# A nanobody against a Roseateles DUF1488 protein

The starting design was a 121-residue nanobody (VHH) modelled against a DUF1488 domain-containing protein from Roseateles. The target sequence may represent one domain of that protein.

Target: MRLFKSVDFRHECRVSASATGLAKACVDFSASGALLVWIATVNRSEQVFELEGSTYRADDESEREAVIRAVSMAIDTAIAAA

Starting nanobody: QVQLVESGGGLVQAGGSLRLSCAASGFTSSGVYLHWYRQAPGKEREWVAAINWGSDTTHYADSVKGRFTISRDNAKNTVYLQMNSLKPEDTAVYYCNVVKLKPGLGSQNYWGQGTQVTVSS

In silico complex, binder last:
Amino acid sequence: MRLFKSVDFRHECRVSASATGLAKACVDFSASGALLVWIATVNRSEQVFELEGSTYRADDESEREAVIRAVSMAIDTAIAAA
Amino acid sequence: QVQLVESGGGLVQAGGSLRLSCAASGFTSSGVYLHWYRQAPGKEREWVAAINWGSDTTHYADSVKGRFTISRDNAKNTVYLQMNSLKPEDTAVYYCNVVKLKPGLGSQNYWGQGTQVTVSS
């Protein structure tokens, strides 16, 4: 089994001027240098969905900050595509 | 097929300005983030800024806040990165990136070939 780090956070969705809402994300990730590979379980209203992706950490970001940034953007993208 | 082409890079003195462009084709603009990343020689690729095409919500790395502005032109399917007050530390190849989500298939990343920015002291 790979060793994963975890981040939990709440994201305020702002997909459009009229679409708002609160999502809770539970994220597992691993790091290889600045590359972070993550899997997120997202709860919004009564909907649960999973997202996955990767991001490069900025020099002025912690791993936690980079994961929150990347997953927040992925949540917005997924909701807009639905 | 998504294609991304960066342009506008060059040599500029510290304190100067450049505007980068990312021309996008092969996708609709709705709901996607377009990102700028950069990679300096001998360093890992680093996130710079992002814009949501649906809402025009913008995000910036702390190292560029107040100096860089991301924007888009709906008519041209083009995203711009206005870079002001440039520092030698901004020297890098700049890439644009789009991520598309496909349910059941995960995320797909599309990258441009990059444009070189060199800031001399």

Residues are numbered sequentially along each chain, without an antibody numbering scheme. All structures, and all judgements of a replacement's effect on binding, were computed rather than measured.

The nanobody met the target with both its framework and its complementarity-determining regions (CDRs). Its Y33, A50 and H59 gathered around M73 on the target's helical surface, where W47 also lay against target R69, and L101 against target T77 and A78. Framework residues Y37 and R45 met Y56 in a target strand, while K43, E46, D62 and S63 made polar contacts with the target loop carrying D59 and D60.

Each trial began from the best design so far, called the parent sequence.

## Trial 1: G31L

With G31L in CDR1, the modelled interface deteriorated sharply. Glycine had only grazed target D76, T77 and A80, and the leucine variant could not be placed reliably. The loop may need glycine's small size or backbone freedom.

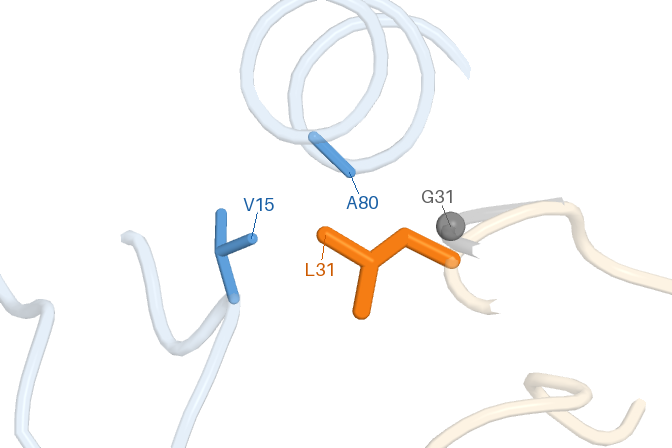
G31L, overlaid on the parent's pose, with the old residue in gray, the new in orange and target V15 and A80 in blue. Only one of the repeated predictions is pictured each time, with dashes for its possible hydrogen bonds; the description keeps to bonds found in a majority of the models.

## Trial 2: Y33H

The CDR1 replacement Y33H greatly underperformed in silico. Tyrosine had rested against target M73 and D76 and hydrogen-bonded to D76, whereas histidine gave no dependable binding geometry. Its shorter side chain may be unable to serve both partners.

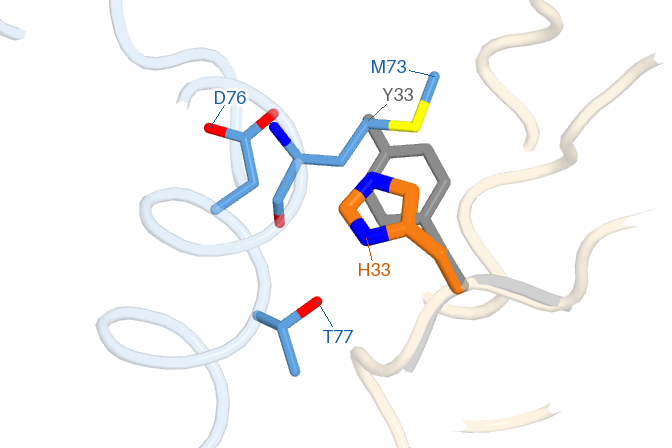
Y33H, overlaid on the parent's pose, with target M73, D76 and T77.

## Trial 3: S55T

S55T in CDR2 improved the modelled interface and entered the parent sequence. Serine had made no lasting contact, while threonine brushed target V15. Elsewhere, nanobody W111 settled against target Y56. The added methyl group may suit the nonpolar valine, although so light a contact hardly explains the gain.

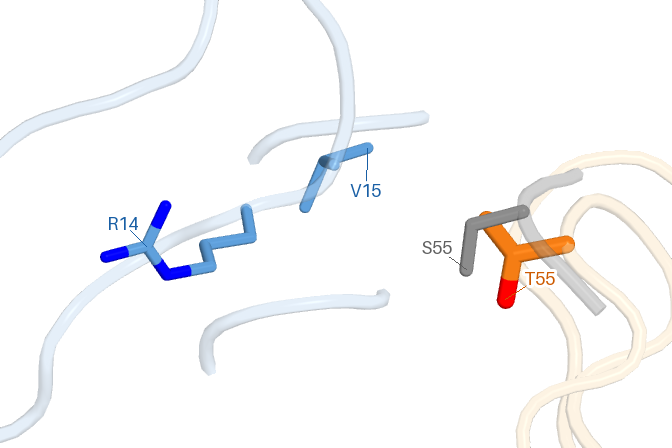
S55T beside target R14 and V15.

## Trial 4: S107F

S107F in CDR3 was expected to give a much weaker binder. Serine had hydrogen-bonded to the backbone of target E52, and the variant had no credible placement. The loop, as it then stood, may have been unable to accommodate a large ring.

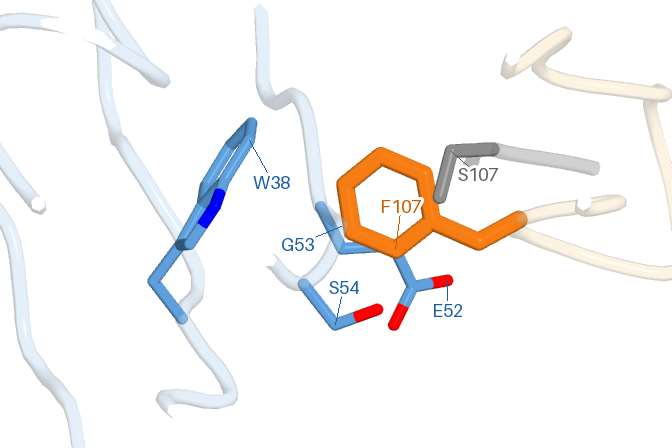
S107F, overlaid on the parent's pose, with target W38, E52, G53 and S54.

## Trial 5: A50I

The modelled interface deteriorated greatly with A50I in CDR2. Alanine's methyl group had sat against target M73, but isoleucine yielded no well-defined complex. Its branched side chain probably crowded the methionine.

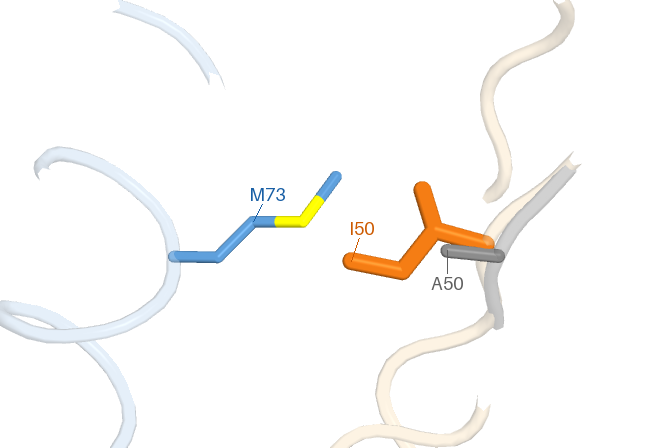
A50I, overlaid on the parent's pose, with target M73.

## Trial 6: A50L

A50L underperformed the parent sequence in silico by a wide margin. Alanine's contact with target M73 again gave way to an uncertain pose. Leucine branches farther from the backbone than isoleucine, so their shared result suggested a limit on volume.

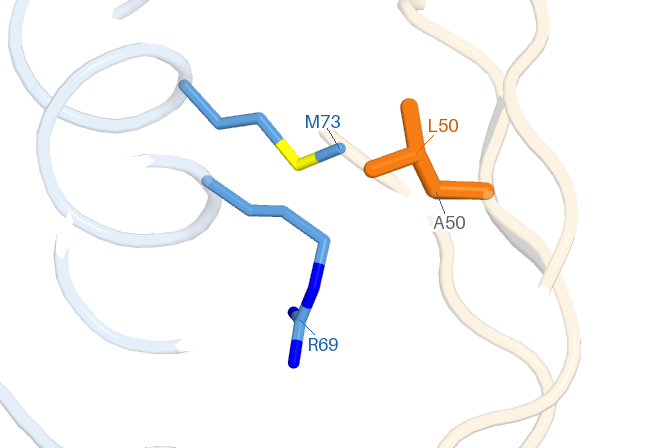
A50L, overlaid on the parent's pose, with target R69 and M73.

## Trial 7: Y33S

The Y33S variant was predicted to bind far more weakly, and its position on the target was unresolved. Serine retains a hydroxyl, but presumably holds it too near the backbone to reach target D76, and it has no ring to cover M73.

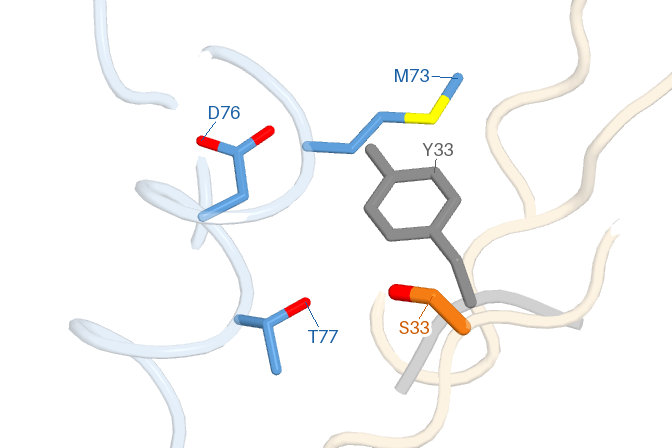
Y33S, overlaid on the parent's pose, with target M73, D76 and T77.

## Trial 8: Y33A

Y33A made the modelled interface deteriorate severely. It removed both the ring that met target M73 and the hydroxyl available to D76, and no reliable pose remained. Either loss could have contributed.

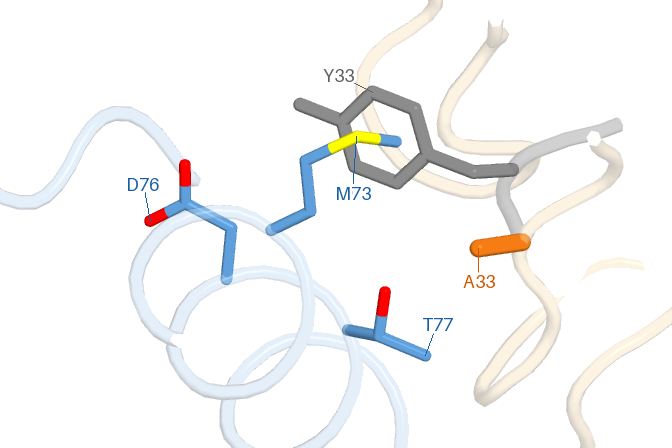
Y33A with target M73, D76 and T77.

## Trial 9: S107A

S107A markedly underperformed in silico. Serine's hydrogen bond to the backbone of target E52 disappeared, leaving alanine in glancing contact with E52 and G53. Since only a hydroxyl was removed, that bond probably helped tether CDR3 to the target strand.

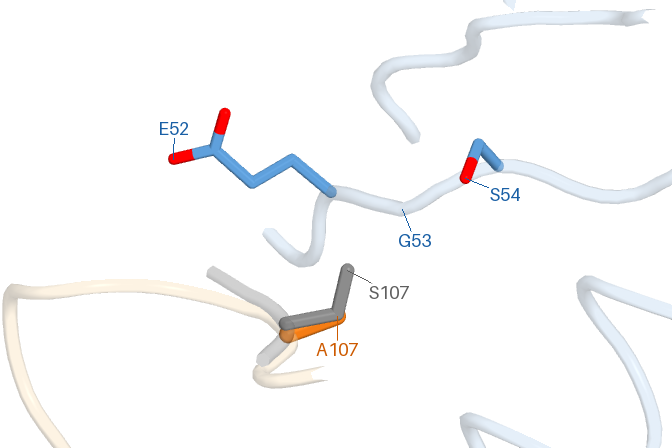
S107A with target E52, G53 and S54.

## Trial 10: L101S, P103Y and S107N

Together, the CDR3 replacements L101S, P103Y and S107N were expected to weaken binding greatly. Leucine had lain against target A74 and T77, whereas serine only skimmed T77. Position 103 exchanged target A78 for F49, and N107 kept the hydrogen bond to the target's E52 backbone. Reduced packing on the helix was a plausible cause, but no replacement was isolated.

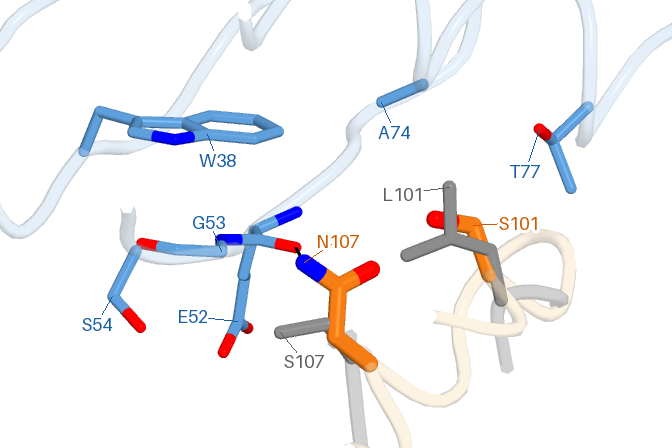
L101S and S107N with target residues including W38, E52, A74 and T77.

## Trial 11: G106R, S107N and N109R

With G106R, S107N and N109R in CDR3, the modelled interface deteriorated steeply. In the parent sequence, G106 and N109 had lightly touched target E52 and S54, respectively, flanking the hydrogen bond from S107. The variant could not be positioned with confidence, so its contacts offered no explanation.

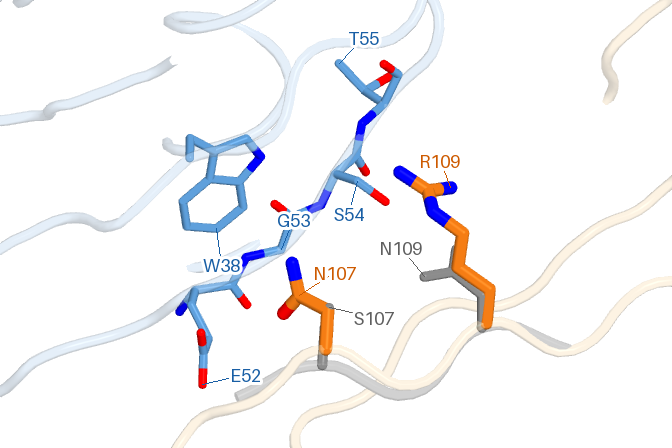
S107N and N109R, overlaid on the parent's pose, with target W38 and E52 through T55.

## Trial 12: Y33W, H35F and H59I

The combination of Y33W and H35F in CDR1 with H59I in CDR2 heavily underperformed in silico. All three original residues had touched target M73, H35 only faintly, and no convincing complex emerged without them. Hydrophobic groups generally suit methionine, but these may have fitted poorly or sacrificed the bond to target D76.

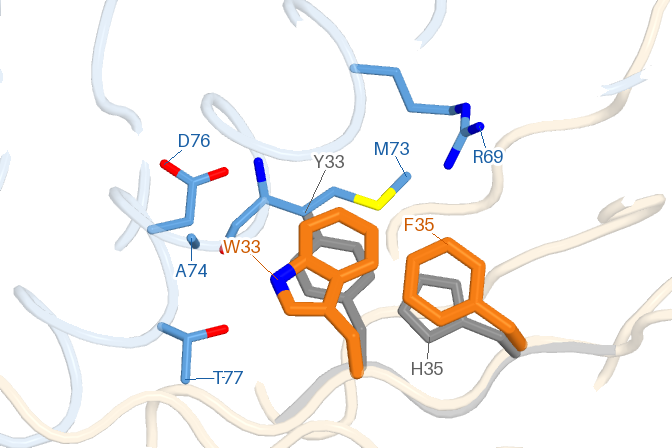
Y33W and H35F, overlaid on the parent's pose, with target residues including R69, M73 and D76.

## Trial 13: L105G

L105G in CDR3 outperformed the parent sequence in silico and was carried forward. Leucine had scarcely reached target E52, whereas glycine formed a backbone-to-backbone hydrogen bond with it. Nanobody T55 also came to rest against target V15. Glycine's flexibility may have let the main chain approach the target strand, at little cost in side-chain contact.

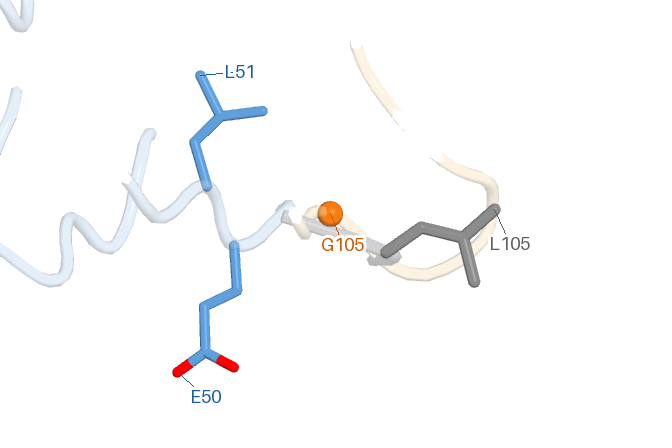
L105G with target E50 and L51.

## Trial 14: V99A, G106R and S107F

The CDR3 replacements V99A, G106R and S107F were expected to give a stronger binder, and all three joined the parent sequence. Position 99 had no steady contact before or after. R106 lay along target E52, which glycine had merely grazed, placing a positive residue beside a negative one. Where serine had offered a hydrogen bond, F107 bonded to the E52 backbone through its own main chain and nestled among target W38, L51, A74 and T77, spanning strands and helix.

Nanobody N109 gained a hydrogen bond to target S54, while Y33 lost its packing against target D76, and L101 against T77. The contrast with S107F alone in trial 4 suggested that the ring depended on its setting, perhaps on G105 or the accompanying replacements. Their separate contributions remained unknown.

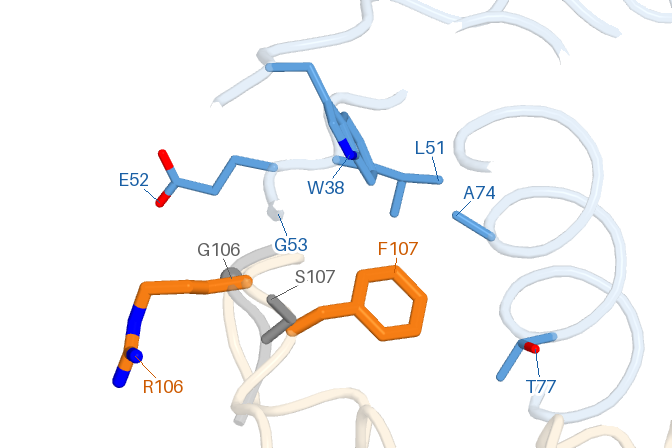
S107F and G106R with target W38, L51, E52, G53, A74 and T77.

## Trial 15: H35R, L101E and G105A

Combining H35R, L101E and G105A caused a large deterioration in the modelled interface. H35 had leaned on target M73, L101 on target A78, and G105 had bonded to the target's E52 backbone. The variant had no trustworthy pose. Charges beside nonpolar partners, reduced loop flexibility, or both could have been responsible.

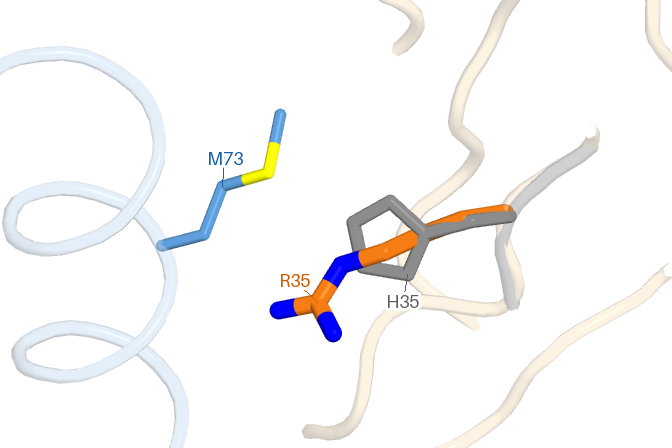
H35R, overlaid on the parent's pose, with target M73.

## Trial 16: Y33F

Y33F was expected to produce a far weaker binder, and no reliable arrangement was found. Phenylalanine preserves the ring that met target M73 and lacks only the hydroxyl. This was the clearest suggestion that tyrosine's hydrogen bond to target D76 mattered.

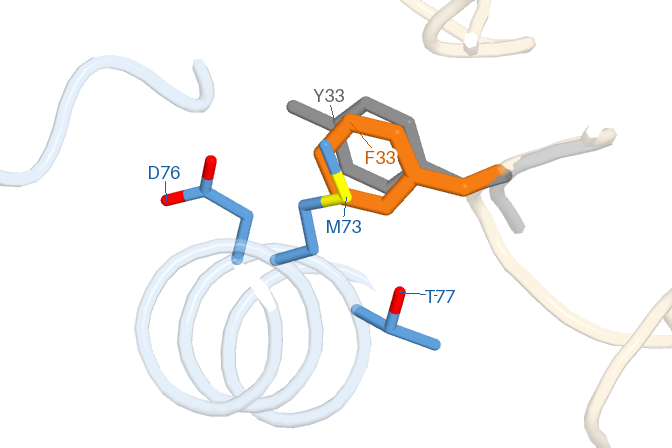
Y33F, overlaid on the parent's pose, with target M73, D76 and T77.

## Trial 17: L101M, G105N and F107W

The variant carrying L101M, G105N and F107W substantially underperformed in silico. Methionine preserved the contact with target A78, but positions 105 and 107 both lost their main-chain bonds to target E52. Tryptophan still met target L51 and T77 while giving up W38 and A74.

Nanobody R106 also lost its packing on target E52, and N109 its bond to S54, although W47 gained a backbone bond to target Y56. The bulkier loop appeared to fit the strand less well, with no single replacement identifiable as the cause.

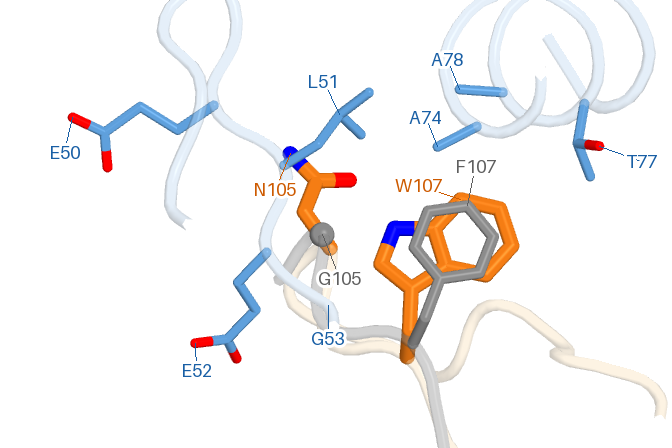
F107W and G105N with target residues including E50, L51, E52, A74 and T77.

## Trial 18: F107K

With F107K, the modelled interface deteriorated drastically. Phenylalanine had occupied the largely nonpolar patch of target W38, L51, A74 and T77, and the lysine variant lacked a dependable placement. Burying a charge there would probably be costly.

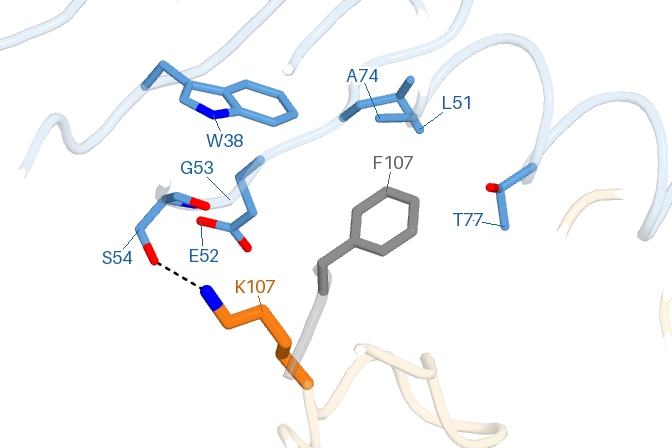
F107K, overlaid on the parent's pose, with target residues including W38, L51, A74 and T77.

## Trial 19: Y33R

Y33R greatly underperformed the parent sequence in silico, leaving the pose uncertain. Although arginine could in principle pair with target D76, its flexible chain apparently could not reproduce tyrosine's combination of a ring against M73 and a precisely held hydroxyl.

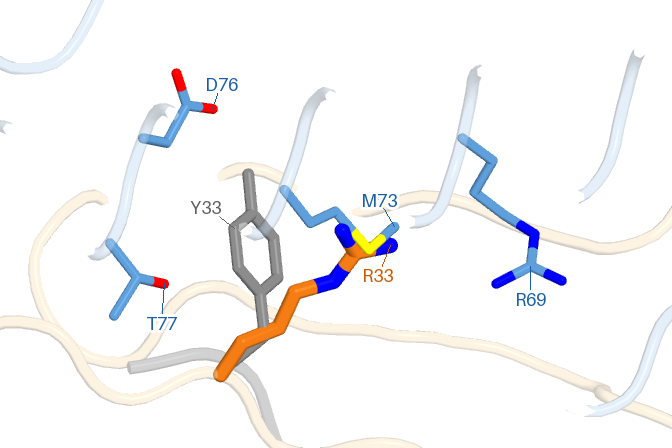
Y33R, overlaid on the parent's pose, with target R69, M73, D76 and T77.

## The final design

The best design came from trial 14 and carried S55T, V99A, L105G, G106R and S107F. It far outperformed the starting nanobody in silico, and its interface was predicted with confidence.

Final nanobody: QVQLVESGGGLVQAGGSLRLSCAASGFTSSGVYLHWYRQAPGKEREWVAAINWGTDTTHYADSVKGRFTISRDNAKNTVYLQMNSLKPEDTAVYYCNVAKLKPGGRFQNYWGQGTQVTVSS

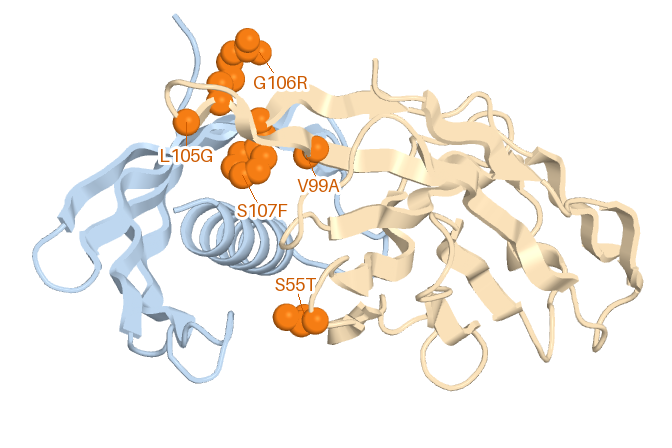
The whole final complex, with the target in pale blue, the nanobody in pale orange and the side chains that differ from the start as orange spheres.

## What the target wants from a binder

On the target helix, the predictions favor tyrosine at binder position 33, covering M73 and hydrogen-bonding to D76. They also favor small residues at binder positions 31 and 50. The nanobody's H35 and H59 completed the packing around target M73, and L101 covered A78, although these three were changed only in combinations.

Along the target strand, they favor a CDR3 whose main chain pairs with E52, with glycine at 105 and, in that setting, phenylalanine at 107 against target W38, L51, A74 and T77. Binder R106 and N109 added contacts with target E52 and S54.

The framework supplied the rest: Y37, R45 and W111 around target Y56, W47 against R69, a salt bridge from K43 to D59, and hydrogen bonds to the target's loops. These positions were never varied, so their preferences remain untested.

The predictions argue against adding bulk at binder positions 31 or 50, replacing Y33 even with another aromatic residue, placing lysine at 107, or reshaping CDR3 in ways that cost its hydrogen bonds to the backbone of target E52.